Researcher: The target is a bacterial acyl carrier protein, and the site mixes many acidic side chains with a few hydrophobic ones. How does a nanobody grip so much negative charge without paying too dearly for displacing water?

The target sequence is: MDRNEIFEKVKKVFVEEFELDGNQIKKESHIFEELGLDSLDSVDLIVALEKEFNFKIDRAKDGPVITQIRTIEDILNYIESKKQSL

The starting nanobody is: QVQLQESGGGLVQAGGSLRLSCAASGRLGDRNSIGWFRQAPGKEREFVAAISWGRGITYDADSVKGRFAISRDNAKNTVYLQMNSLKPEDTAVYYCAAVYRSALRTTDGAYDYWGQGTQVTVSS

In silico complex, binder last:
């Protein structure tokens, strides 16, 4: 799965889970400060990403990386790291 | 539960400005978002701009970006839409809407509470 496919799937998650306009979702978009998600939305986002990409996020192992995710691009980098590690 | 009342609509010449107000009569919390939508005759209702109540984060539709600005006044429990450089195609009934979700939704179905609308007419 290439990075462009990952981006389209991530965009789909944001549009479907949070009813956002797909046109507002760029790789550089800030999840909290631009798209307006809050900490409760982050829980729903994690679940939706796990479902879309068919994997489980290991918060004990990946917690520090996850807490530093701020942009759509940060999500793409994380997913790529997980798909390549498998 | 919130009730919304728009005001500030009217007739204005192209190139002019108006400021719309959306007064809320219920308590708005940090997780509320407030949006402006508009509907021209014979067209579907379209998104204009949204603001998160708690953080003041805004998002504007491409059609109004740079011309319209959404803002809020927490003390007055009111959201504003400043409309500058108005064009005849901005003519519509403008609605404010609210939802208890902080992400800035741009579809009208995502909003639970709606005002009655205020008419804006832009003449050439």

Modeller: All structures and outcomes here are computed predictions, untested by experiment. Numbering runs sequentially along each chain, without an antibody scheme. Initially, the nanobody's CDR1 meets target D38, L40 and D41, CDR2 meets Q24 and the stretch from F32 to L37, and CDR3 spans from F18 to D41. Each variant is compared with the incumbent, the best design so far.

Researcher: What does R105G do in the nanobody's CDR3?

Modeller: It is predicted to be helpful and becomes the incumbent. R105 lay against target F18 and formed a salt bridge with E19, whereas glycine only grazes E19 and L20. Binder R101 takes over the bridge and A110's backbone bonds to E19, although S102 loses hydrogen bonds to D38 and D41, and A103 leaves L37. Removing bulk may let the loop settle better.

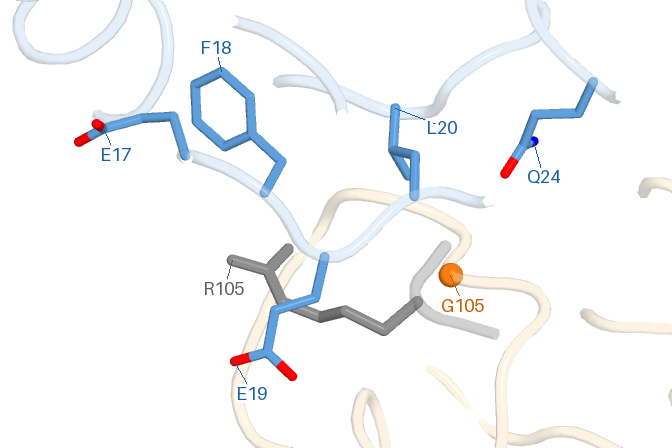
R105G beside target F18, E19 and L20, with the old side chain gray, the new one orange and target residues blue. In every panel, a dashed line is a polar contact in that particular model; the discussion ignores those that don't recur across predictions.

Researcher: And R55G, in CDR2?

Modeller: That is predicted to be very harmful. The arginine hydrogen-bonds to the backbone of target G36 and L37. Glycine has no side chain to reach there, and no reliable binding arrangement emerges.

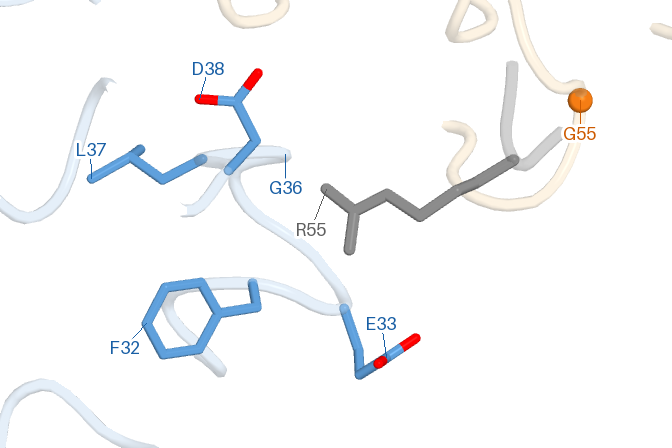
R55G overlaid on the earlier pose, near target F32, G36 and L37.

Researcher: How about A103E/L104R in CDR3?

Modeller: The pair is predicted to be severely harmful. The original residues bond backbone to backbone with target G36 and L35, respectively. New charges might disturb that close fit, but the variant's placement is uncertain and neither mutation can be singled out.

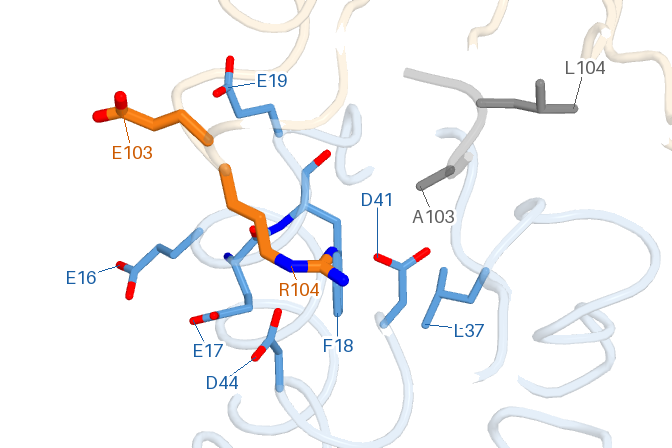
A103E/L104R overlaid on the earlier pose, near target F18, E19, L37 and D41.

Researcher: What about S102R in the same loop?

Modeller: It too is predicted to be very harmful. Serine sits against target D38 and bonds to G36's backbone. Arginine complements the nearby charge but may be too large, and the complex has no dependable pose.

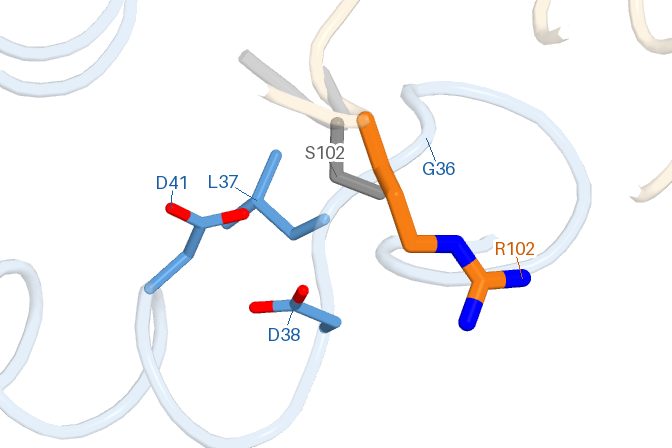
S102R near target G36, D38 and D41.

Researcher: Take L104F/A110G, both in CDR3.

Modeller: Together they are predicted to be highly harmful. The incumbent's backbone bonds to target L35 at position 104 and E19 at 110. Added bulk or added flexibility could be responsible, but the variant docks too uncertainly to say.

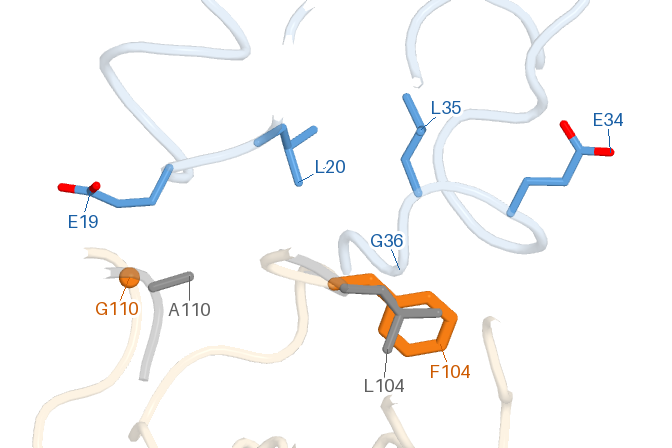
L104F/A110G near target E19, L20 and L35.

Researcher: And Y59S/G105L, across CDR2 and CDR3?

Modeller: This variant is predicted to be very harmful, with no convincing pose. It removes a ring resting on target Q24 and restores bulk beside E19 and L20. Either could matter.

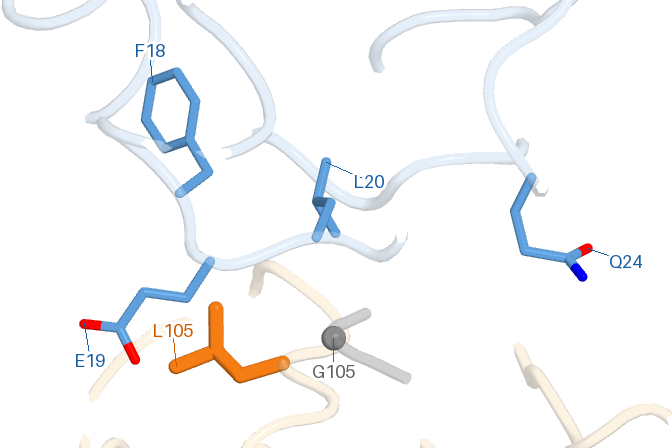
G105L near target F18, E19 and L20.

Researcher: What happens with R101N in CDR3?

Modeller: The mutation is predicted to be strongly harmful. R101 lies on target F18, bonds to its backbone and pairs with E19. Short, neutral asparagine probably cannot substitute, and the binder finds no clear position.

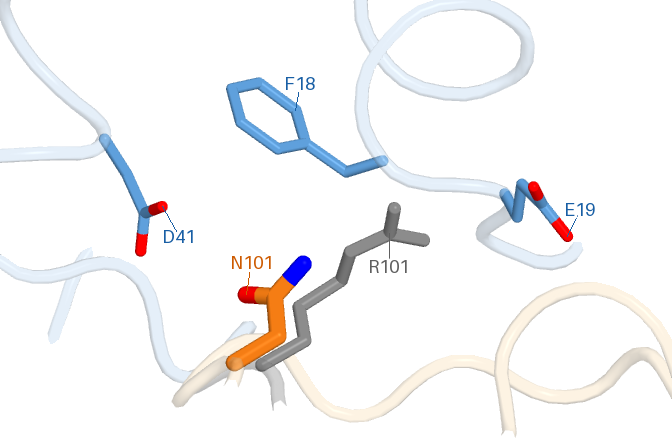
R101N near target F18 and E19.

Researcher: How does T106V/G109R fare, further along CDR3?

Modeller: It is predicted to be helpful, giving a new incumbent. Both positions previously only brushed the target. Now V106 rests on D21 and bonds backbone to backbone with E19, while R109 lies along E19 in a salt bridge. Binder R101 and A110 give up their bridge and bond to E19, and S102 switches from G36 to D38. E19 may be better held this way, though the credit belongs to the pair.

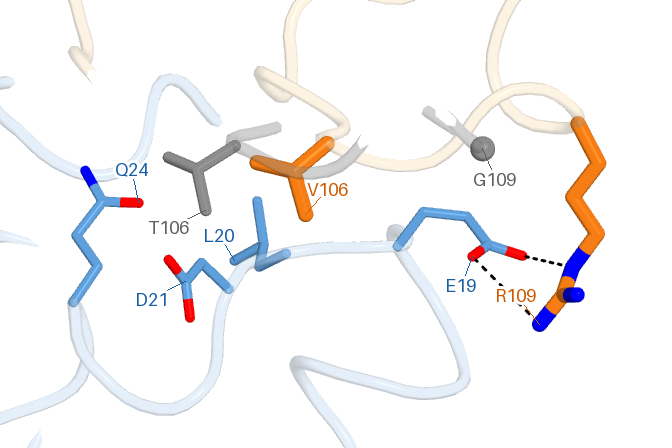
T106V/G109R near target E19, D21 and Q24.

Researcher: What of Y59F/R109K?

Modeller: That is predicted to be harmless, with no real change, so the incumbent stays. Phenylalanine loses the tyrosine's hydrogen bond to target D21 but still covers D21 and Q24. Lysine keeps the E19 bridge, and binder S102 returns to G36. The ring and the charge seem sufficient here.

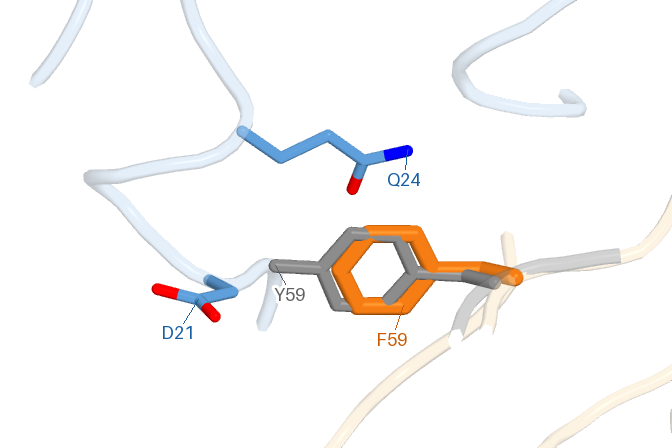
Y59F near target D21 and Q24.

Researcher: And L104F/V106T?

Modeller: The combination is predicted to be very harmful. Position 104 goes from skimming target E19, L20 and L35 to a backbone bond with Q24. T106 also moves onto Q24, losing valine's contacts with E19 and D21. Binder Y59 leaves D21 and R31 no longer lies on D38, suggesting a shifted interface.

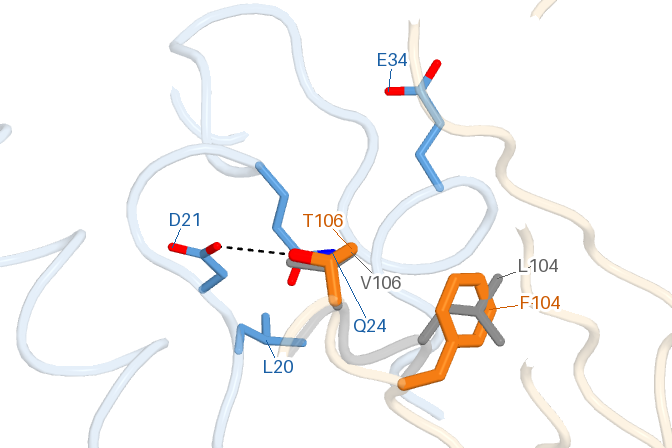
L104F/V106T, with the old binder overlaid on the new pose, near target L20, D21 and Q24.

Researcher: Consider I57Y in CDR2.

Modeller: It is predicted to be harmful. Isoleucine rests against target E33 and E34, while tyrosine touches E33 and G36, and binder R31 loses its packing on D38. The larger ring may nudge the nanobody out of place.

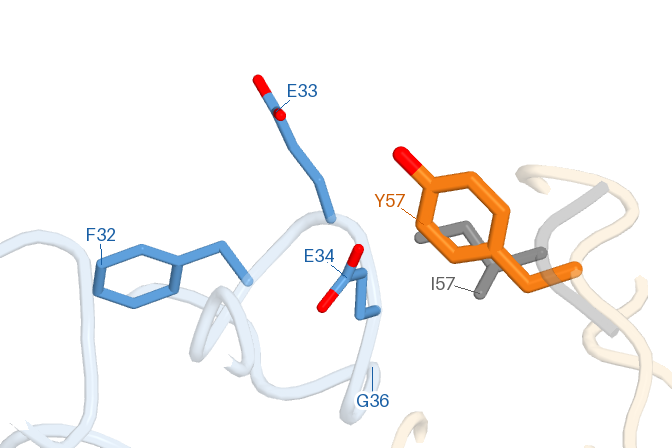
I57Y near target E33, E34 and G36.

Researcher: What does A103E do alone?

Modeller: It is predicted to be severely harmful even alone, leaving no trustworthy pose. Alanine nestles against target F18 while bonding to G36's backbone. Glutamate would probably bury a negative charge near D41.

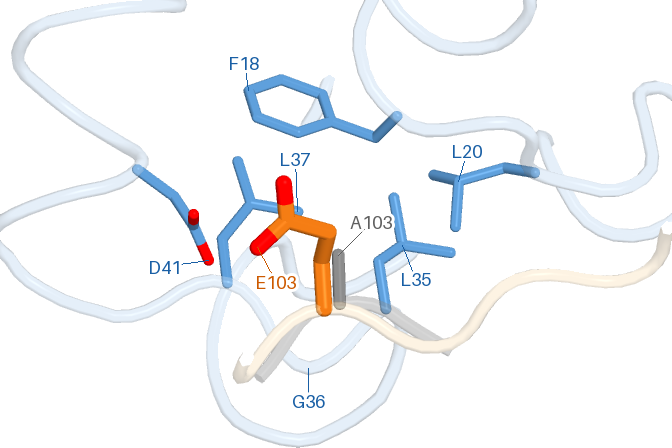
A103E overlaid on the earlier pose, near target F18, G36 and D41.

Researcher: How about R31L in CDR1?

Modeller: That mutation is predicted to be very harmful. Arginine lies across target D38 and L40 and forms salt bridges with D38 and D41. Leucine could suit L40 but cannot balance those acids, which may be why docking becomes unreliable.

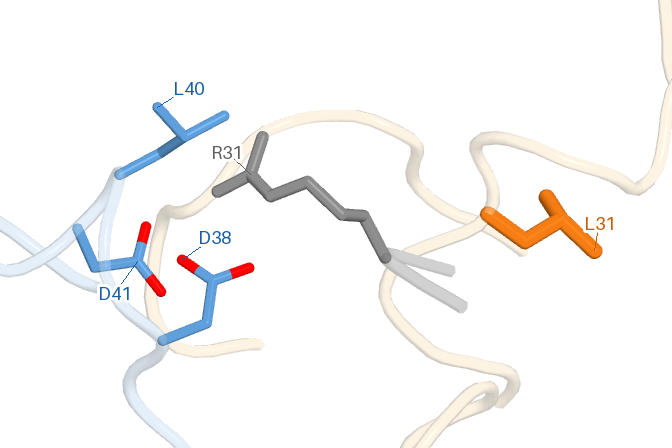
R31L overlaid on the earlier pose, near target D38, L40 and D41.

Researcher: And R55I?

Modeller: Isoleucine is predicted to be harmful there. Arginine's hydrogen bonds to the backbone of target F32, G36 and L37 vanish, with no stable contact replacing them, and binder S102 trades D38 for G36. Like glycine, isoleucine lacks a side-chain donor, the likely shared problem.

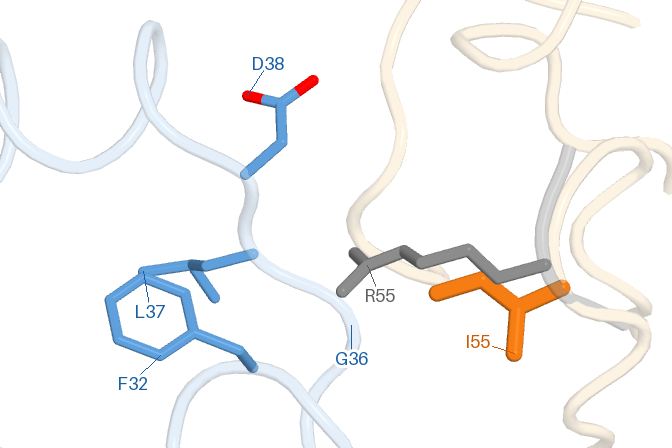
R55I near target F32, G36 and L37.

Researcher: What about L104F by itself?

Modeller: It is predicted to be highly harmful, so it could account for both earlier pairs containing it. Leucine lightly touches target E19, L20 and L35, and phenylalanine lightly touches L20 and E34. These contacts don't explain so large a loss.

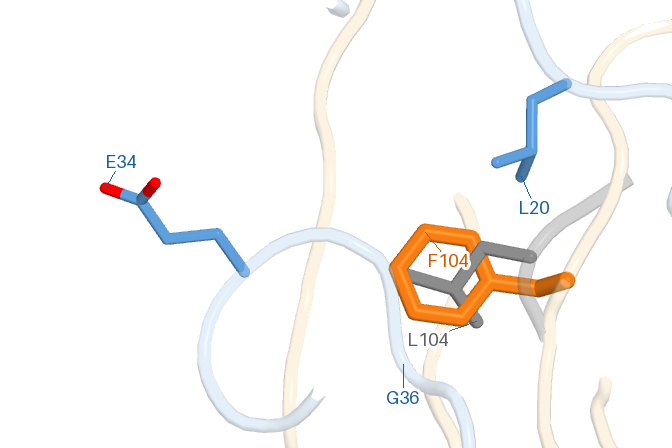
L104F near target L20, E34 and G36.

Researcher: How does R31K compare?

Modeller: Lysine is predicted to be very harmful despite keeping the charge. It still reaches target L40 and pairs with D38, but loses the D41 bridge and the packing on D38. Arginine's broad guanidinium group seems necessary to span both acids.

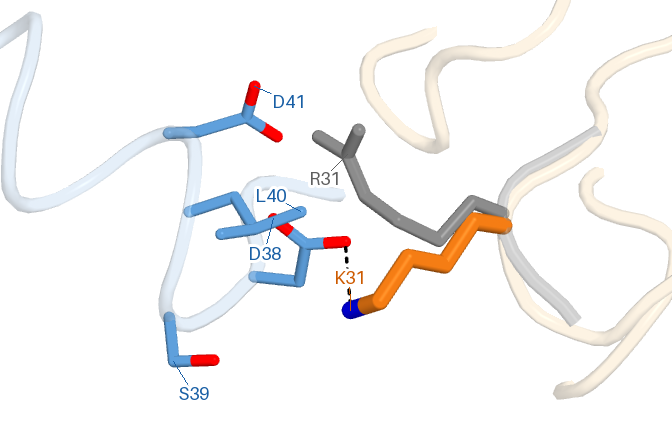
R31K near target D38, L40 and D41.

Researcher: And S102H?

Modeller: It is predicted to be strongly harmful. Histidine stays against target D38 but bonds to G36 instead. Meanwhile, binder R55 loses its bonds to G36 and L37, and R31 its packing on D38. As with arginine here, crowding is a plausible cause.

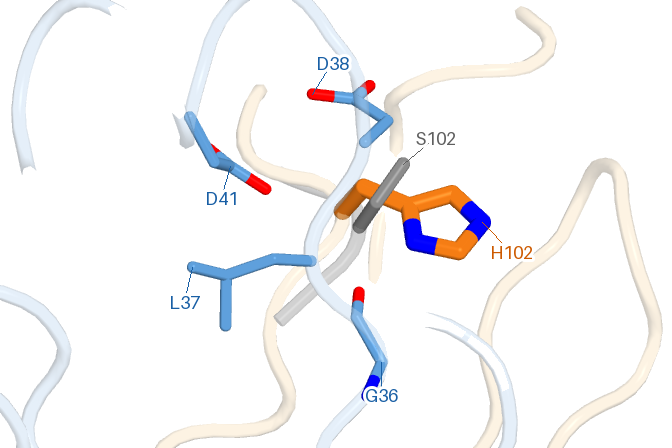
S102H near target G36, L37 and D38.

Researcher: What does S52N do in CDR2?

Modeller: It is predicted to be helpful and becomes the incumbent. Serine had no lasting target contact, and asparagine merely grazes G36, while binder S102 switches from D38 to G36. That switch also occurs in variants that do not improve, so the contacts leave the gain unexplained.

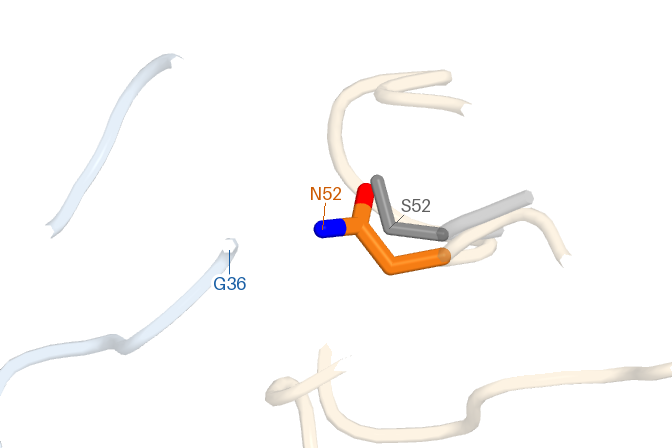
S52N near target G36.

Researcher: Which design comes out best overall?

Modeller: The one carrying S52N/R105G/T106V/G109R, predicted to be far better than the start and to have a confidently placed interface.

Its sequence is: QVQLQESGGGLVQAGGSLRLSCAASGRLGDRNSIGWFRQAPGKEREFVAAINWGRGITYDADSVKGRFAISRDNAKNTVYLQMNSLKPEDTAVYYCAAVYRSALGVTDRAYDYWGQGTQVTVSS

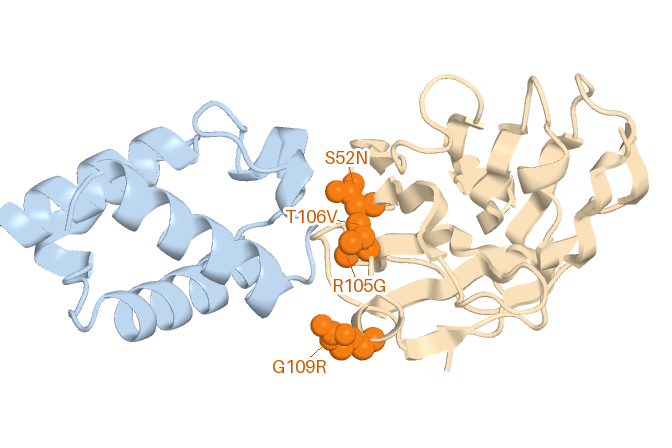
The final complex, with the target pale blue, the binder pale orange and side chains that differ from the start as orange spheres.

Researcher: So what does this target want from a binder?

Modeller: The predictions favor precisely placed positive groups: arginine at binder position 31 spanning target D38 and D41, arginine at 55 bonding to the backbone around G36, and arginine or lysine at 109 facing E19. R101 also mattered when tested, before R109 arrived.

They favor small residues at binder 102 and 103 against the target's G36 loop, glycine at 105, leucine at 104 and isoleucine at 57. The best design also has an aromatic ring at 59 over D21 and Q24, valine at 106 and asparagine at 52, though only the asparagine was tested alone. They disfavor bulk at 102, an acid at 103, the aromatic replacements tried at 57 and 104, and even lysine at 31. On this acidic surface, positive charge appears useful only where its shape fits.